Changing a nanobody against a Vibrio secretion activator protein

The target is a secretion activator protein from Vibrio, possibly just one domain of it: MNHYDDFFEIIFDRLMESEFNFNNSPQERKHWTGGAVGRGELKGSKYGISAMSYPDQDIINLTKEQAMEIYYYDFYSPFKDEFSIPQCVMFQFLDSVIEHGIHNSVVFLQNALKVKPDGILGSVTIGAMKDAIPHEFVLHFIAERLDFISNYSSGKIHSQKWQERTSRNVKYAVADLKNI

The starting nanobody, numbered sequentially like the target: QVQLQESGGGLVQPGGSLRLSCAASGLILSFYYMGWFRQAPGKEREFVAMISRRGGTTDYADSVKGRFTISRDNGKNTVYLQMDSLKPEDTAVYYCAAQIDIEFDWTNPDEYSSWGQGTQVTVSS

Folding the sequences together gives this model.
């Protein structure tokens, strides 16, 4: 079993500050293993891990340690090692992926880098990330995410929890930029 | 650019077999859910099979379950559809599709972001 690097452990602790309690509300398609409401089994979600994404996972009995392994091997390690997402933006990107999915989060990266926002982490996007100035990249990423959220027809942008999460994430960006 | 390219279609007799391949350039398929869809003349594109990013989960349309097998070789950046016990009803253009997101309705073609050009499969006596 690989030992996680220290930065991933910091990222995971930050991600878990959101309350990801077990939830199996039957109205949400992500709680169903078959990809739609009423299809397959209703297994719910926990730690941000959903039955839709992991239909063979025993969601209700999922431990925090098992969730940490899923986040590391299926998200953090590939994005760090194969897609070269830099440490300065890694937390912001992963926090975005949990809320908005990979496609939308890649679009936020691409808009922040001013490359074509096709949702594909290809050589053009990877090259642009290598050339990016870290503080500009991180701040533009956060701005693109906030612009996306402001266009939702929902109460999320107005909730106290969302405002607190946004403020916390900006403070974490400062911390992540200090090591550059 | 992302390109998905199907191959392996052709003419086959009922009861025969074909193996379709979907090769990718411009994306790393190991990060994508992959699907196979088919479209018969005058009909809408319909779900055939899906395989998850690492191959741990598969799903099939009821009409092909037990006869078709989806698989992936991430080292070759390729997805396969093994089609056995072929029937005339399987005649269609077969398309591969890719989606990077993991919370989507994989049976809905509108939720896939990348598509191949298709390969014709014809089952006739």
């Amino acid at each position: 079993m690989n030992h996680y690097d220290d930065f991933f452990e910091i990222i995971f602790d930050r991600l878990m500050e959101s309350e990801f309690n077990f939830n199996n509300s039957p109205q949400e398609r992500k709680h169903w293993t078959g990809g739609a409401v009423g299809r397959g089994e209703l297994k719910g979600s926990k730690y941000g891990i959903s039955a839709m994404s992991y239909p063979d996972q025993d969601i209700i009995n999922l431990t925090k340690e098992q969730a940490m392994e899923i986040y590391y091997y299926d998200f953090y390690s590939p994005f760090k090692d194969e897609f070269s997402i830099p440490q300065c933006v890694m937390f912001q990107f992963l926090d975005s992926v949990i809320e908005h999915g990979i496609h939308n989060s890649v679009v936020f990266l691409q808009n922040a880098l001013k490359v074509k926002p096709d949702g594909i982490l290809g050589s053009v996007t990877i090259g642009a990330m290598k050339d990016a100035i870290p503080h500009e990249f991180v701040l533009h990423f956060i701005a693109e995410r906030l612009d996306f959220i402001s266009n939702y027809s929902s109460g999320k942008i107005h909730s106290q929890k969302w405002q607190e999460r946004t403020s916390r994430n900006v403070k974490y960006a400062v911390a992540d930029l200090k090591n550059i | 650019q992302v390109q998905l390219q199907e191959s392996g279609g052709g003419l086959v007799q009922p009861g025969g077999s074909l193996r379709l391949s979907c090769a990718a350039s411009g994306l790393i398929l190991s990060f994508y859910y992959m699907g196979w869809f088919r479209q018969a003349p005058g009909k809408e594109r319909e779900f055939v099979a899906m395989i998850s990013r690492r191959g741990g989960t598969t799903d099939y349309a009821d009409s092909v379950k037990g006869r078709f097998t989806i698989s992936r070789d991430n080292g070759k950046n390729t997805v396969y559809l093994q089609m056995d016990s072929l029937k005339p009803e399987d005649t269609a253009v077969y398309y591969c599709a890719a989606q990077i997101d993991i919370e989507f309705d994989w049976t809905n073609p509108d939720e896939y972001s990348s598509w191949g050009q298709g390969t014709q499969v014809t089952v006739s006596s």

All structures and outcomes here come from computation, and however plausible, they have not been checked by measurement.

The first variant, Y32T/R53Y, is a large predicted loss. In the starting binder, Tyr32 in CDR1 grazes the target's Ile120, and Arg53 in CDR2 hydrogen bonds to the backbone of the target's Asp74. The variant cannot be placed reliably on the target. Tyrosine may be a poor substitute for arginine's flexible reach, but either change could be responsible, and neither is kept.

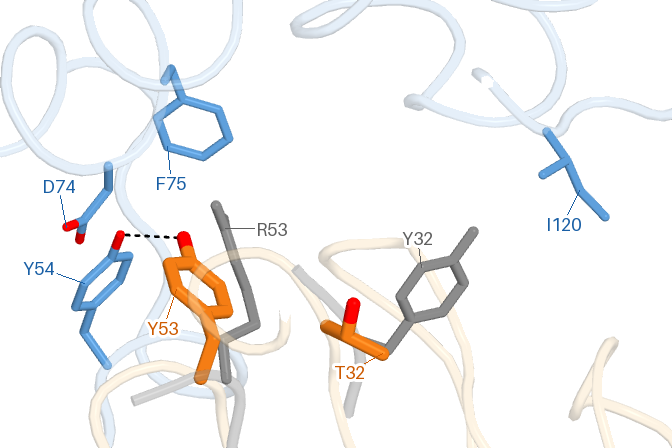
R53Y and Y32T near target Tyr54, Asp74, Phe75 and Ile120, with old side chains gray, new ones orange and target residues blue. Dashes in these pictures mark polar contacts in a single prediction; some don't hold up in repeat predictions, and the text doesn't count them.

I102Q, in CDR3, brings a predicted gain and becomes the best design so far. The binder's Ile102 rests against target Ser53 and Phe75, with its backbone hydrogen bonded to Ser53. Glutamine retains only the Ser53 packing, and binder Arg53 loses its bond too. Meanwhile, binder Phe31 reaches the target's own Ile102, and the backbone of binder Glu103 bonds to target Arg29. A flexible polar residue may let the loops settle more favorably.

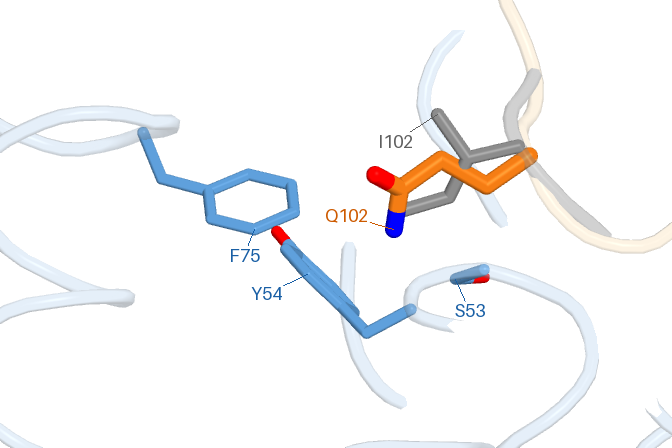
I102Q beside target Ser53, Tyr54 and Phe75.

With F31L/E111T, the predicted loss is large. Binder Phe31 in CDR1 lies against target Pro78, Phe79, Phe83 and Ile102, whereas the smaller leucine reaches only the phenylalanines. In CDR3, threonine cannot reproduce Glu111's salt bridge to target Arg29. Binder Arg54 picks up packing on target Tyr73, but this apparently does not compensate, and the pair is dropped.

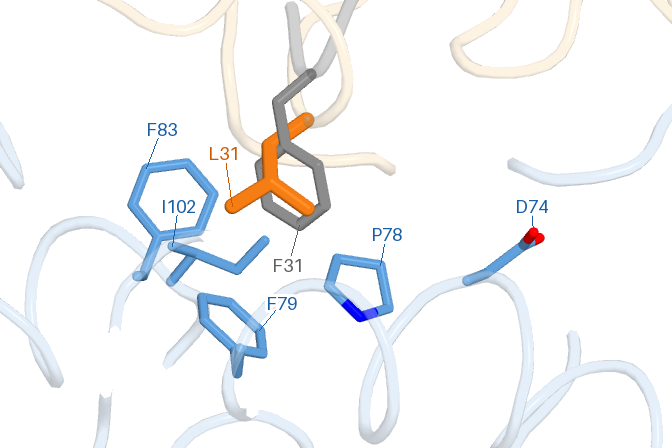
F31L with target Asp74, Pro78, Phe79, Phe83 and Ile102.

Q99N gives a predicted loss and is set aside. Neither amide at this CDR3 position touches the target consistently, so the effect is probably indirect. Binder Glu103 trades its contacts with target Arg29 and Lys30 for Met52 and Ser53, binder Asp101 stops packing on target Ile102, and binder Ile28 meets target Glu82. The shorter side chain may shift the loop.

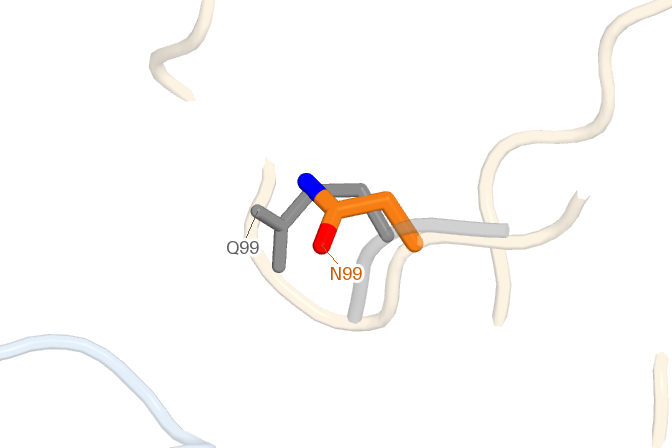
Q99N, with no target residue near enough to draw.

Next comes F31I/Y33K in CDR1, a predicted gain that is carried forward. Binder Ile31 holds target Phe79 and Phe83 but gives up Pro78 and Ile102. Tyr33 only brushes target Ser53, and Lys33 brushes Met52 instead. Binder Arg53 recovers its bond to the target's Asp74 backbone, while binder Asp101 loses packing on target Ile102. Neither change can be credited alone. Still, isoleucine sheds the same contacts that leucine did, which hints that the missing Glu111 salt bridge drove that earlier loss.

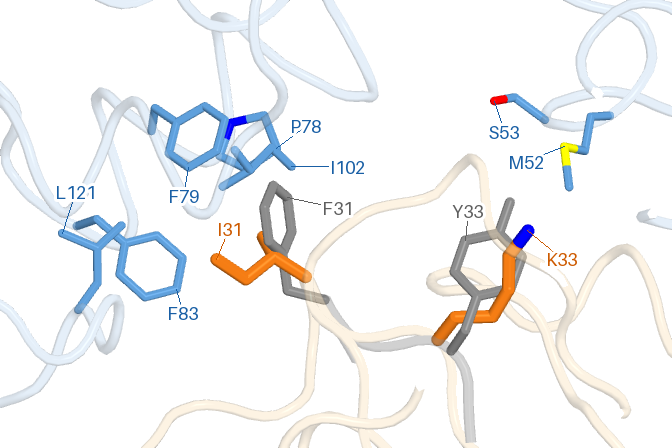
F31I and Y33K among target Met52, Ser53, Pro78, Phe79, Phe83 and Ile102.

E103G produces a large predicted loss. In the best design so far, this CDR3 glutamate packs against target Lys30 and Met52 and hydrogen bonds to Ser50 and Ser53. Glycine offers no side chain for any of that and may also loosen the loop. No convincing binding position emerges, so Glu103 stays, looking very much like an anchor.

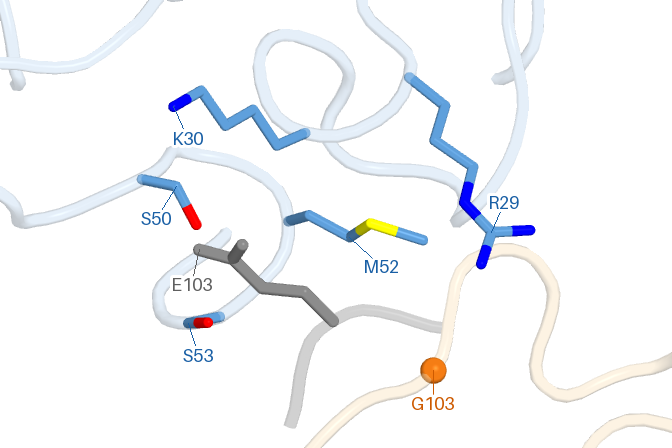
E103G laid onto the earlier design's pose, near target Arg29, Lys30, Ser50, Met52 and Ser53.

A large predicted loss follows from K33I/R53N/F104Y, and the binder's placement becomes uncertain. Before the changes, binder Lys33 and CDR3's Phe104 touch the target only lightly, both at Met52 and the latter also at Arg29 and Gly35. Binder Arg53 bonds to the target's Asp74 backbone, which asparagine may be too short to reach. That makes it a suspect, though it is not tested alone, and all three are discarded.

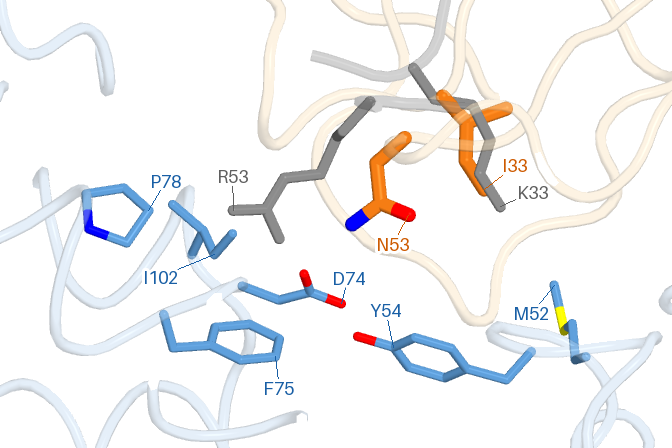
R53N and K33I near target Met52, Tyr54, Asp74, Phe75 and Pro78.

S30R, in CDR1, results in a large predicted loss. The binder's Ser30 hydrogen bonds to target Glu82. Arginine might seem a natural partner for that acid, but it bonds to the backbone of target Tyr73 instead. The site seems to suit a short donor better than a long charged one, and serine remains.

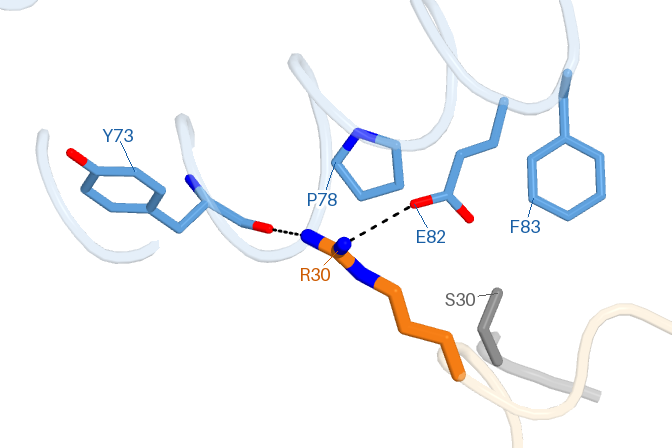
S30R with target Tyr73, Pro78, Glu82 and Phe83.

For S30F/E103Q/D105Y, the prediction is a large loss, with no dependable model of the complex. Phenylalanine cannot make binder Ser30's hydrogen bond, glutamine removes Glu103's charge beside target Lys30, and tyrosine cannot form the salt bridge between CDR3's Asp105 and target Arg39. Any of these could matter, and none is retained.

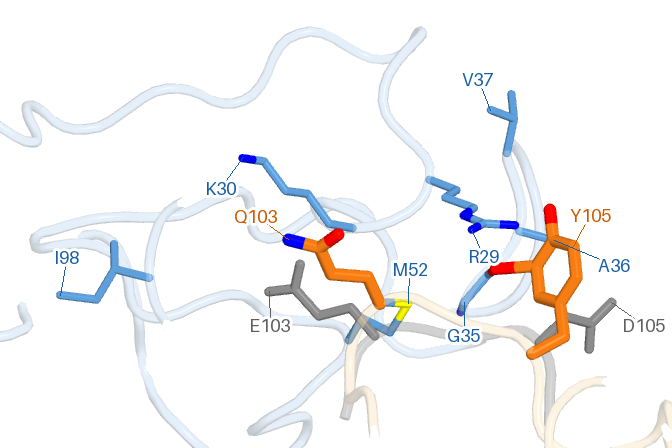
E103Q and D105Y near target Arg29, Lys30, Gly35, Ala36 and Met52.

I28V leaves the prediction essentially unchanged. Isoleucine and valine at this CDR1 position both sit against target Phe83, so the extra carbon appears to add little. The best design so far keeps Ile28.

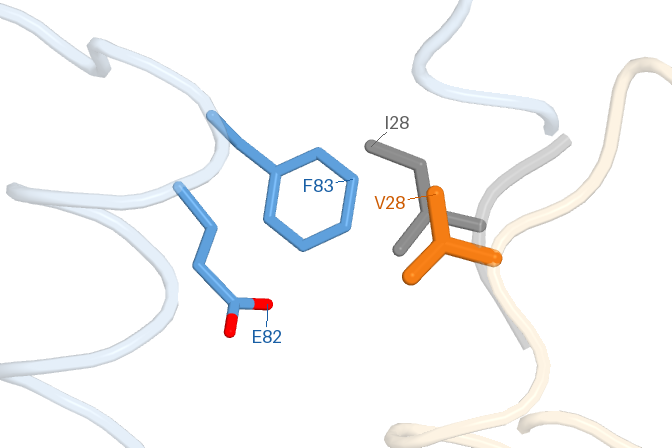
I28V beside target Glu82 and Phe83.

The CDR1 pair S30I/Y32D comes out as a large predicted loss, without a trustworthy placement. Isoleucine lacks the hydroxyl that binder Ser30 offers target Glu82. Aspartate puts a charge where binder Tyr32 skims the target's nonpolar Gly119 and Ile120, and may also unsettle the loop. Both are plausible costs, and the original residues stay.

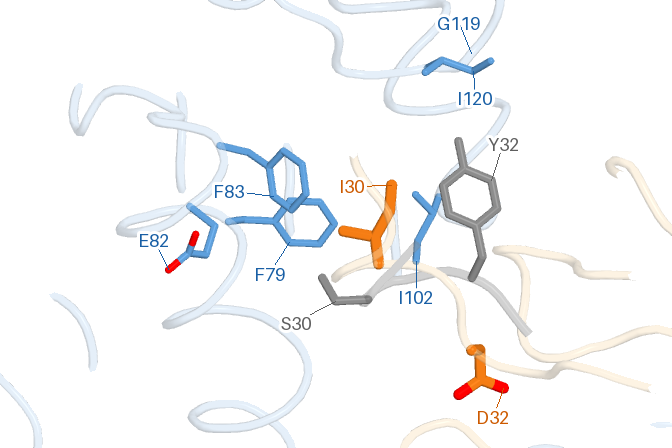
S30I and Y32D near target Phe79, Glu82, Phe83, Gly119 and Ile120.

R54Y/T107D leads to a large predicted loss and is not adopted. Binder Arg54 in CDR2 forms a salt bridge with target Asp74, and Thr107 in CDR3 hydrogen bonds to target Arg39. Aspartate could in principle pair with that arginine, which casts suspicion on the neutral tyrosine, but the modelled complex is too uncertain to separate them.

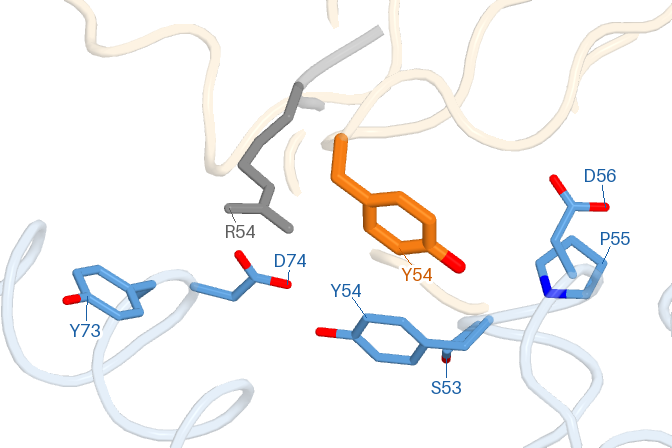
R54Y with target Ser53, Tyr54, Pro55, Asp56, Tyr73 and Asp74.

D105R on its own is a large predicted loss. Reversing the charge replaces binder Asp105's salt bridge to target Arg39 with likely repulsion, and no clear binding arrangement survives. Aspartate stays.

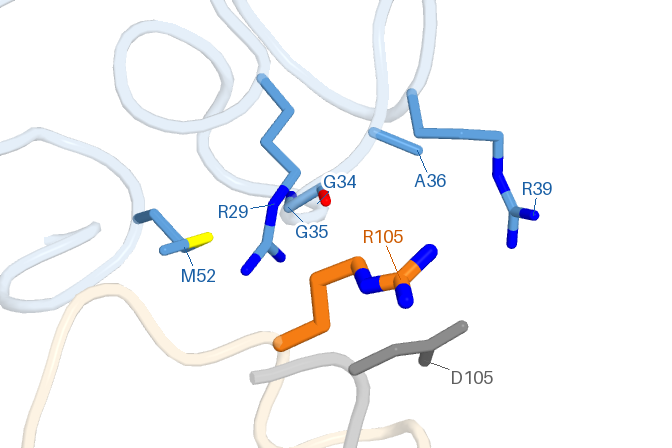
D105R near target Arg29, Gly34, Gly35, Ala36 and Arg39.

Q102H registers a predicted loss. Binder Gln102 now makes only glancing contact with target Met52 and Ser53, while histidine packs against Ser53 and Phe75, much as the original isoleucine did. Both rank below glutamine, which is retained, so closer packing here does not seem to help.

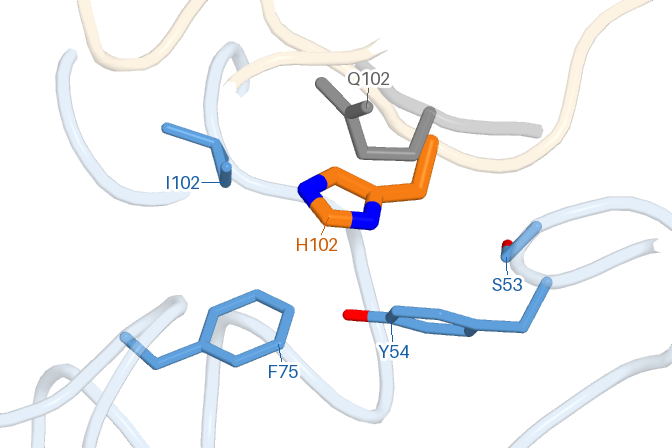
Q102H beside target Ser53, Tyr54, Phe75 and Ile102.

G56E/Q99N/I100V yields a predicted gain, and all three changes are kept. In CDR2, Gly56 just touches target Asp56, while the new glutamate lies near the similarly charged target Asp74, normally a drawback. Binder Asn99 still has no lasting contact, and Val100 in CDR3 packs on target Ile102 and His103 as isoleucine did. These contacts do not explain the gain. Q99N alone was a loss in an earlier design, so it may depend on context or simply be outweighed here.

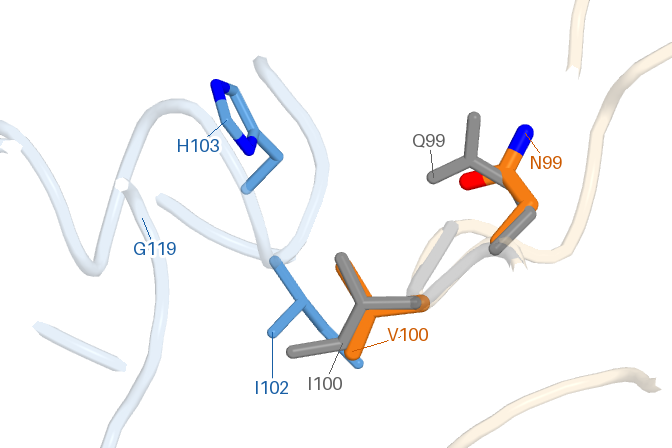
I100V and Q99N near target Ile102, His103 and Gly119.

The best design overall is therefore F31I/Y33K/G56E/Q99N/I100V/I102Q, a large predicted gain over the start, with a confidently modelled interface: QVQLQESGGGLVQPGGSLRLSCAASGLILSIYKMGWFRQAPGKEREFVAMISRRGETTDYADSVKGRFTISRDNGKNTVYLQMDSLKPEDTAVYYCAANVDQEFDWTNPDEYSSWGQGTQVTVSS

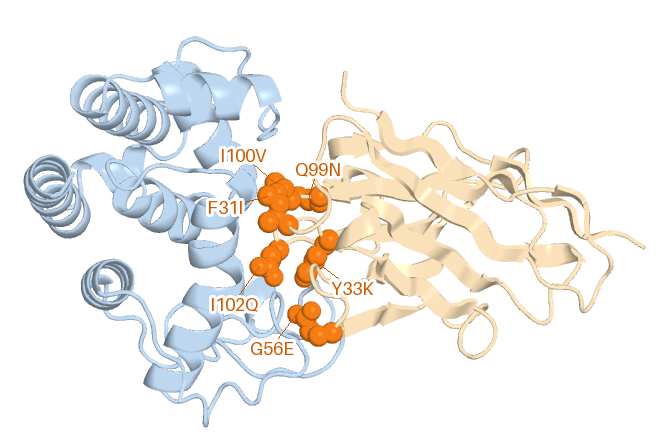
The final complex, with the target pale blue, the binder pale orange and the changed side chains as orange spheres.

Against this target, the predictions favor acidic CDR3 residues facing its basic ones: binder Glu103 by Lys30 and Ser50, Asp105 at Arg39 and, less certainly, Glu111 at Arg29. They favor a small hydrogen bond donor at binder position 30 for target Glu82, and glutamine at binder position 102 beside target Ser53. Binder Arg53 and Arg54 appear to suit target Asp74, though they were only changed alongside other residues.

Modest hydrophobic side chains seem sufficient at binder positions 28 and 31, against target Phe79 and Phe83, and at 100, against target Ile102 and His103. Binder Asp101 also bonds to the backbone there, and Trp106 covers target Thr33 to Gly35, but neither was varied. The predictions argue against removing the side chain at binder position 103, reversing the charge at 105, enlarging Ser30, or adding packing at 102 for its own sake.